# A minibinder against a Clostridioides difficile methyltransferase

The binder covered an exposed strand edge and the neighbouring helices and loops of a class I SAM-dependent methyltransferase from Clostridioides difficile. This surface offered backbone groups for strand pairing, a patch of hydrophobic side chains and several acidic residues.

Target sequence: MKSILCQINKQPVKAKYTSDELECFLDTIEYNVGDKILLVGHIGNLGKRLRGLGTSVTILENSNYEDVCYSLVYNENCNVVKGKLEFLPFDDNQFNKIIIVDQFNVITDCEKASSEIQRVLKGNGEVILEDLNLKI

Starting binder, 65 residues: RYVRVSVKKPLSIEELLKIIKEFGVEDVLREIYKAPDDKRNIFVFDLDDDHLENIIEFAKYLASN

Structure prediction before any mutation:
């Protein structure tokens, strides 16, 4: 019963973002096929687009049920995992790239977030902190 | 390893450099340039254990103000 209600409540909220700004952001990203990317932030179908470039994408969503459902619908085939930057549910050295979009007001402990980001990032990895100010 | 920060903040390069110095991250700053849309400033920092927290604080400050 609850899974049926969850599917019904997954009616997509109209994702609104400017295509120019998102495309500009994507054009600035350097990636390699096979890169493992951690994506933090609810920004439409960015995870699906990054997978289309040949990368492996994991999406970190907070405990907000609707954001998790949104990611499952709009970023299908991405690995969606529930968590927060201050306590990442991943092993050490897992990601080549960590992309954090429009999450600055959600980070409450920058020391813990910094420590966790460094822990899960591979030695040749990159961190991208982006403020797109997109309405999702 | 690098940290890239991209924010919409209509400040001059001089004003941004003052803020970077105030957050204690000037020593690891490599580049400042405009994003292709000419609306965002992009900052590239070296990633090291001692500065990432302050880089995050810097980005948080700019995004909020």
């Amino acid at each position: 019963m609850k899974s049926i209600l969850c599917q019904i409540n997954k009616q997509p909220v109209k994702a609104k973002y400017t295509s120019d700004e998102l495309e500009c952001f994507l054009d600035t990203i350097e990636y390699n096929v096979g890169d493992k990317i951690l994506l933090v932030g609810h920004i439409g179908n960015l995870g699906k687009r990054l997978r289309g470039l040949g990368t492996s994408v994991t999406i970190l969503e907070n405990s907000n049920y609707e954001d998790v459902c949104y990611s499952l619908v709009y970023n299908e085939n991405c690995n969606v995992v529930k968590g927060k930057l201050e306590f990442l549910p991943f092993d050490d050295n897992q990601f080549n790239k960590i992309i954090i979009v429009d999450q600055f007001n959600v980070i409450t402990d920058c020391e813990k977030a910094s420590s966790e980001i460094q822990r899960v990032l591979k030695g040749n990895g990159e961190v991208i902190l982006e403020d797109l100010n997109l309405k999702i | 390893r690098y940290v890239r920060v991209s924010v919409k903040k209509p400040l001059s390069i001089e004003e941004l450099l003052k803020i970077i110095k105030e957050f204690g991250v000037e020593d690891v700053l490599r580049e400042i340039y405009k994003a292709p849309d000419d609306k965002r400033n992009i900052f590239v920092f070296d990633l090291d254990d001692d500065h990432l927290e302050n880089i995050i604080e810097f980005a948080k400050y700019l995004a909020s103000n």

All structures were computed, and the effect of each change was inferred from predictions of the interface rather than measured.

In the starting model, the binder's first strand ran alongside target residues Glu126 to Asp131. Its second helix lay across the target from Phe104 to Gln118, and a binder loop reached target Cys24 and Thr28. Each mutant was made from, and compared with, the best design up to that point, called the reference.

## The paired strand and the helix beside it

Changing binder Val3 to Glu and Ser6 to Val was predicted to weaken binding greatly. In the reference, Val3 rested against target Val127 and Leu129, while Ser6 paired with the target backbone and hydrogen-bonded to Glu130. The mutant could not be placed reliably on the target. A charge on a hydrophobic patch and the loss of a hydroxyl were both plausible costs, but their effects could not be separated.

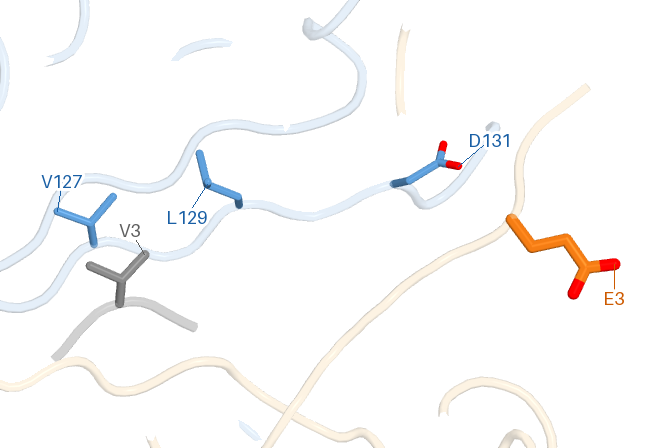
Binder Val3 to Glu, laid onto the earlier design's pose, with the old side chain gray, the new one orange and target Val127, Leu129 and Asp131 blue. Each close-up shows one of several predicted models, with close polar atoms joined by dashes; the text goes by what most predictions agree on, which may be fewer bonds.

The mutant with Ser6 to Arg and Asp37 to Asn was predicted to bind worse. Arg6 kept the backbone pairing, formed a salt bridge with target Glu130 and reached target Thr28, which binder Arg4 no longer touched. Asn37 lost the aspartate's contact with target Cys24. The new arginine may simply have displaced its neighbour, although either change could have been responsible.

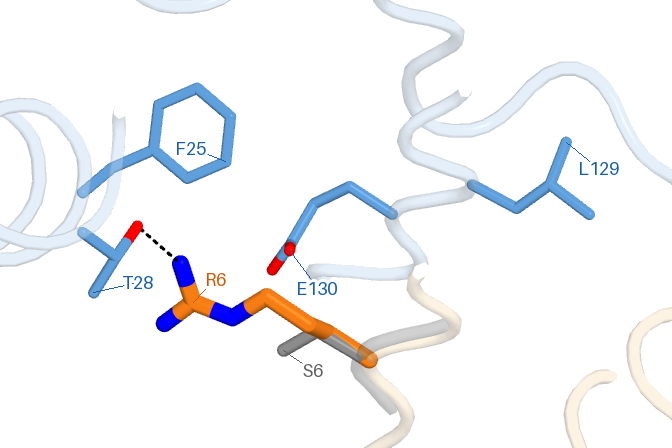
Binder Ser6 to Arg, with target Phe25, Thr28, Leu129 and Glu130.

Val5 to Trp with Glu53 to His was expected to hurt badly. Trp5 still touched target Leu129 and added a hydrogen bond to Asp131. His53 stayed against target Cys110 and Ser114 but left Glu111. Contacts also shifted at both ends of the binder strand, and binder Pro36 came off target Cys24. The bulky tryptophan may have disturbed the seating of the strand, but it was not tested alone.

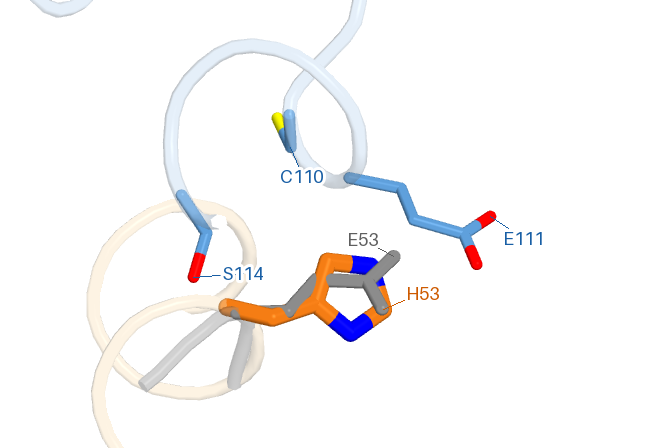
Binder Glu53 to His, with target Cys110, Glu111 and Ser114.

Glu53 to Lys alone left predicted binding about the same. Lysine kept the contacts with target Cys110, Glu111 and Ser114 while removing a negative charge close to Glu111. That repulsion apparently cost little, and the starting design remained the reference.

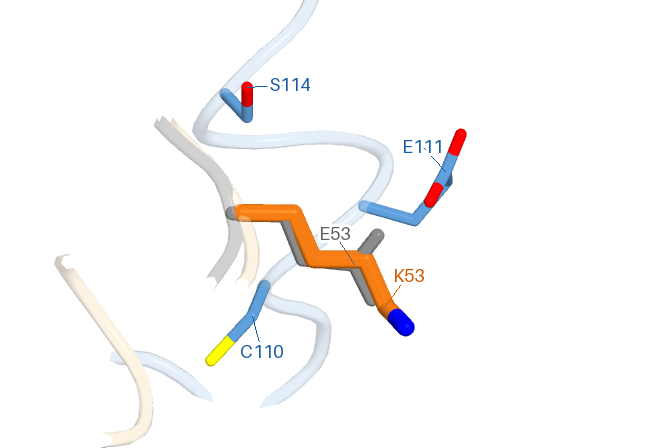
Binder Glu53 to Lys beside target Cys110, Glu111 and Ser114.

Arg4 to Asp was predicted to weaken binding sharply. The arginine had hydrogen-bonded to target Thr28. Aspartate kept the backbone pairing and the contact with target Ile128, but lost Thr28 and sat near target Glu126, and the binder shifted position. Repulsion between the two carboxylates was a likely contributor.

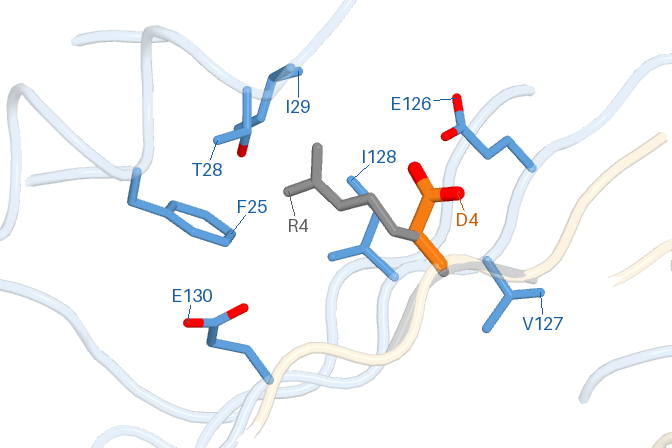
Binder Arg4 to Asp among target residues including Thr28, Glu126, Ile128 and Glu130.

## Hydrophobic contacts along the helix and strand

With Leu52 changed to Asn, the binder was predicted to bind far worse. Leucine had nestled against Ser114, Ile117 and Gln118 on the target helix, whereas asparagine made only a hydrogen bond to Gln118. Binder Glu53 also lost its backbone hydrogen bond to target Ser114. The polar contact seemed a poor substitute for a fitted nonpolar side chain.

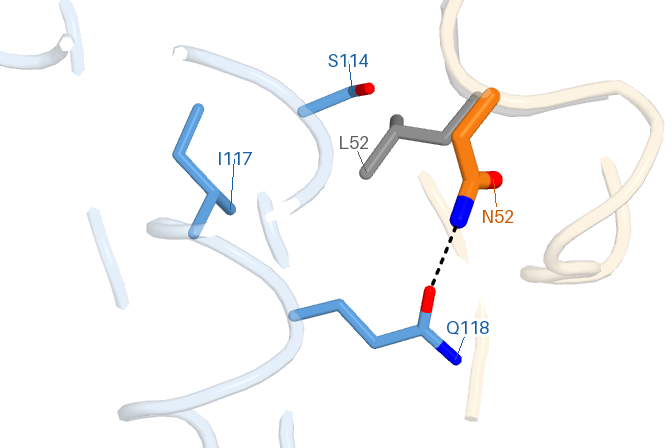
Binder Leu52 to Asn, with target Ser114, Ile117 and Gln118.

Leu52 to Tyr was also expected to hurt severely. No dependable bound arrangement emerged, so the tyrosine's contacts were unknown. Taken with the asparagine result, this suggested that the site around target Ile117 suited both the size and the nonpolar character of leucine.

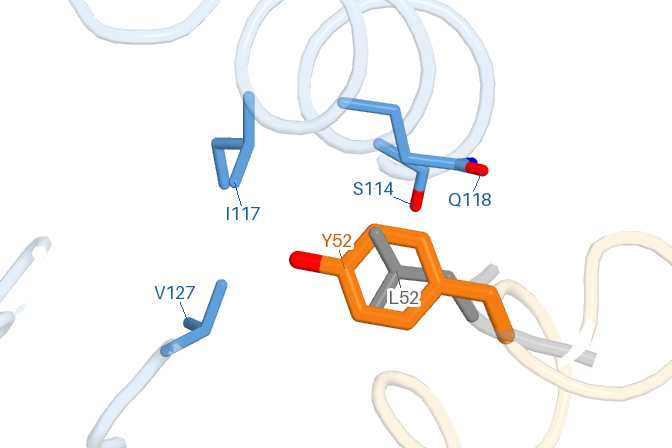
Binder Leu52 to Tyr, with target Ser114, Ile117, Gln118 and Val127.

Val3 to Tyr together with Lys60 to Leu was predicted to weaken binding greatly. Val3 had lain against target Val127 and Leu129, and Lys60 had touched target Phe104 and hydrogen-bonded to the backbone of Ile107. The mutant's placement was too uncertain to assign contacts. Tyrosine may have crowded the strand, and a leucine side chain cannot donate a hydrogen bond, so both changes were suspects.

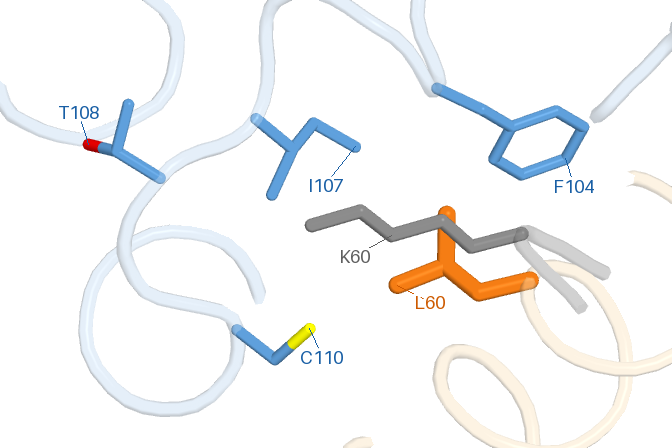
Binder Lys60 to Leu near target Phe104, Ile107, Thr108 and Cys110.

Tyr2 to Lys and Leu47 to Val made little difference to predicted binding. Lys2 preserved the backbone pairing with target Val127 and added salt bridges to target Glu30 and Glu126, while the shorter Val47 lost the leucine's contact with Val127. A gain may have offset a loss, or neither may have mattered much. The changes were not kept.

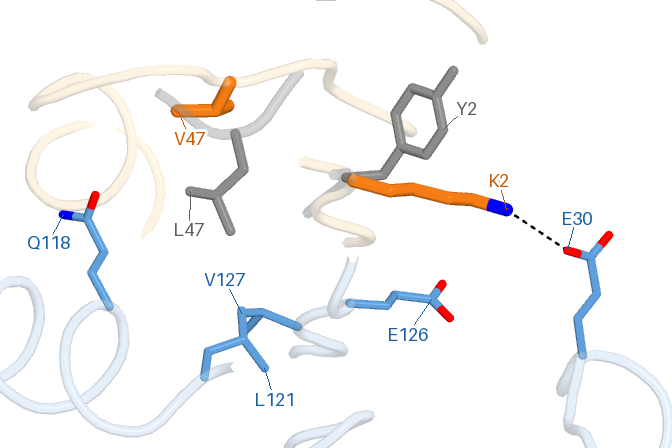
Binder Tyr2 to Lys and Leu47 to Val, with target Glu30, Gln118, Leu121, Glu126 and Val127.

Ala59 to Met was predicted to strengthen binding. Alanine had reached only target Phe104, but methionine extended to Leu129 and Asp131 as well. Its long, flexible side chain probably filled spare room between the binder helix and the target strand. Binder Lys8 and Lys9 gained hydrogen bonds to the backbone of target Asp131 and Asn133, respectively, although Arg4 lost some contact with target Thr28. This mutant became the reference.

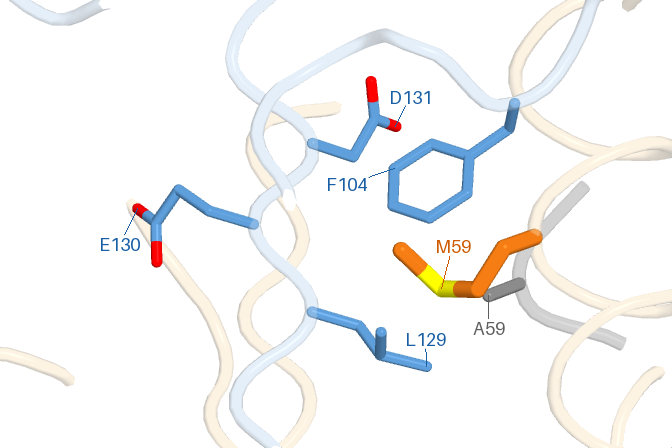
Binder Ala59 to Met, with target Phe104, Leu129, Glu130 and Asp131.

On that background, the Val3 to Leu mutant was predicted to bind far worse. Leucine touched target Val127 and Leu129 just as valine had, so the local contacts did not explain the drop. Elsewhere, binder Arg4, Lys9 and Leu47 lost contacts with target Thr28, Asn133 and Gln118, respectively. Valine is smaller and branches close to the backbone, which favors strands and may have mattered here.

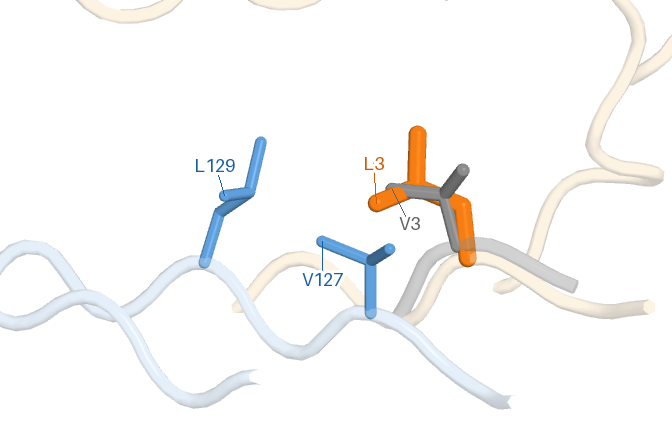
Binder Val3 to Leu against target Val127 and Leu129.

## Around target Glu111 and Asp131

Glu53 to Lys, now alongside Met59, was again expected to leave binding essentially unchanged. The contacts with target Cys110, Glu111 and Ser114 persisted, and binder Ile56 lost touch with target Ile107. Removing the like charge still brought no clear benefit, and the reference kept Glu53.

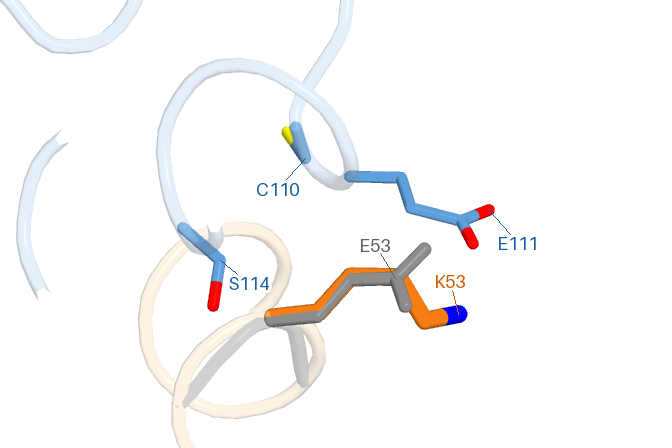
Binder Glu53 to Lys, shown with target Cys110, Glu111 and Ser114.

Lys8 to Leu with Met59 to Asp was predicted to weaken binding. Lys8 had formed a salt bridge with target Glu21, paired with the backbone of Asp131 and touched Leu132, whereas leucine only grazed Asp131. Asp59 kept target Leu129 but lost Phe104 and brought a negative charge near Asp131. Both changes looked ill-suited to this acidic region, and neither could be blamed alone.

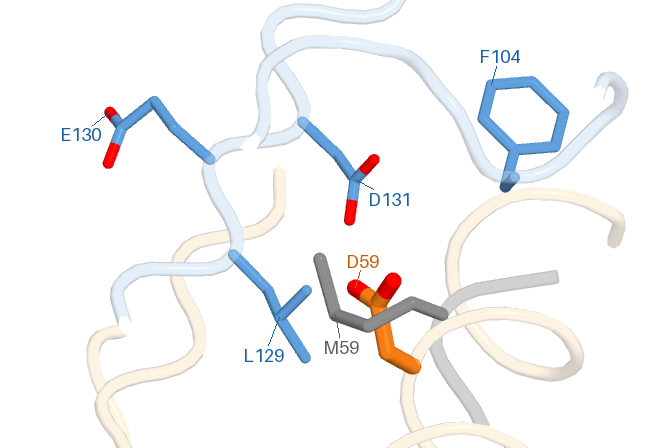
Binder Met59 to Asp, with target Phe104, Leu129, Glu130 and Asp131.

Lys9 to Arg combined with Glu53 to Lys was expected to help. Arg9 kept the salt bridge to target Asp131 and lay against both Asp131 and Asn133, giving up the lysine's hydrogen bond to the Asn133 backbone. Lys53 touched the same target residues as the glutamate. Because Glu53 to Lys alone had been neutral on this reference, the gain probably depended on the arginine and its broad charged end, either by itself or together with Lys53. Both changes were carried into the new reference.

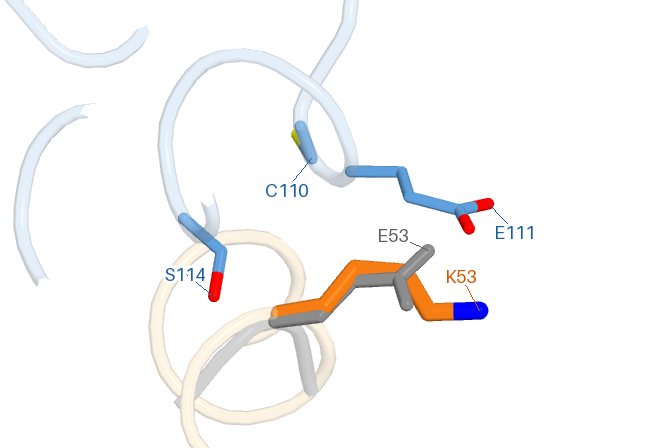
Binder Glu53 to Lys next to target Cys110, Glu111 and Ser114.

The mutant carrying Met59 to Tyr and Ala63 to Ser was predicted to bind worse. Tyr59 still met target Phe104 and Leu129 and added hydrogen bonds to the backbone of Asp102, Gln103 and Glu130. Ser63 touched target Phe104 and Asp131, and its backbone hydrogen bond moved from target Asn105 to Lys135. However, binder Val3 lost target Leu129, and Arg4 lost a salt bridge to target Glu126. The added contacts on the helix may have come at the expense of the strand's fit.

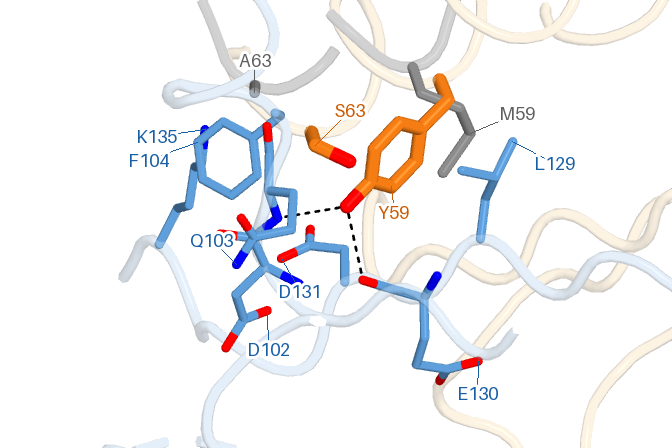
Binder Met59 to Tyr and Ala63 to Ser, with target Asp102, Gln103, Phe104, Leu129, Glu130, Asp131 and Lys135.

## The start of the strand and the loop at target Cys24

Val3 to Leu with Asp37 to Met was predicted to weaken binding greatly. Leu3 retained target Val127 and Leu129, and Met37 retained target Cys24, while binder Arg40 and Leu47 lost contacts with target Cys24 and Gln118, respectively. Val3 to Leu had already caused a large predicted loss alone, making it the likelier cause. The effect of Met37 remained unknown.

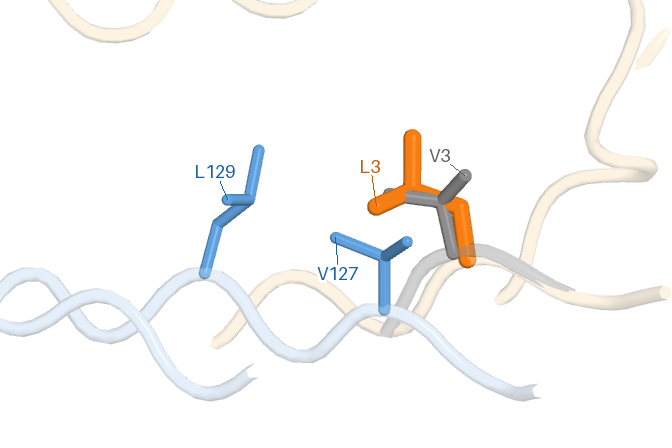
Binder Val3 to Leu, shown with target Val127 and Leu129.

Tyr2 to Val with Asp37 to Thr was expected to hurt badly. Val2 kept the pairing with target Val127, extended it to Gly125 and touched Glu126. Thr37 made no lasting contact, binder Arg40 lost its hydrogen bond to the backbone of target Cys24, and Arg9 lost its salt bridge to target Asp131. These losses may have outweighed the added pairing, but could not be assigned to one change. The reference stayed as it was.

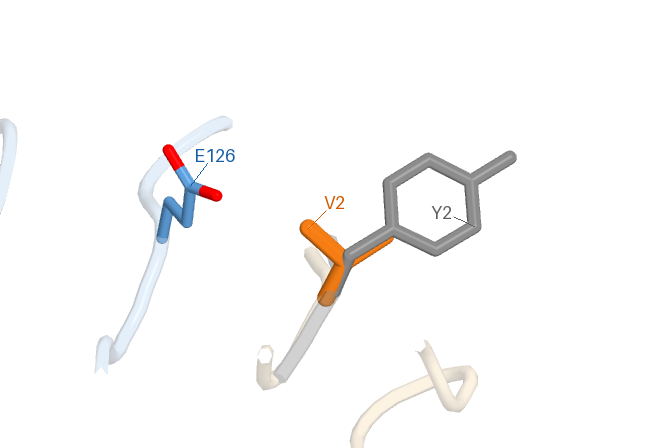
Binder Tyr2 to Val beside target Glu126.

## The whole interface

The best design carried Lys9 to Arg, Glu53 to Lys and Ala59 to Met. It was predicted to bind far better than the starting design, and its interface was modelled with confidence.

Final binder: RYVRVSVKRPLSIEELLKIIKEFGVEDVLREIYKAPDDKRNIFVFDLDDDHLKNIIEFMKYLASN

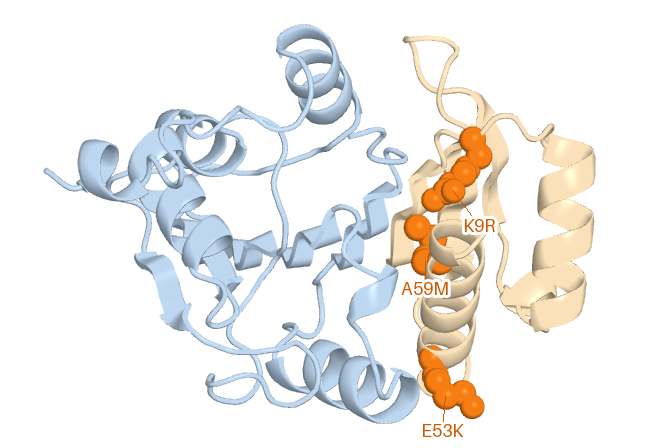
The final complex, with the target pale blue, the binder pale orange and the side chains that differ from the start as orange spheres.

The predictions favored a binder strand whose backbone at positions 2, 4, 6 and 8 paired with target Val127, Leu129 and Asp131, supported by closely fitted nonpolar side chains. These were Val3 against target Val127 and Leu129, Leu52 against target Ile117 and its neighbours, and Met59 between target Phe104 and Leu129. Around them, the favored design answered the target's acids with positive charges: binder Arg4 at Glu126, Lys8 at Glu21, Arg9 at Asp131 and Arg40 at Glu130. Binder position 53 accepted either glutamate or lysine.

The clearest things to avoid, according to the predictions, were leucine at position 3, aspartate at 4, and asparagine or tyrosine at 52. Glutamate or tyrosine at 3, aspartate or tyrosine at 59, and replacements of Val5, Ser6, Lys8, Asp37 or Lys60 also fared poorly, though only in combination with other changes. Added hydrogen bonds were no guarantee of better predicted binding, which tended to favor filling available space while keeping the strand seated.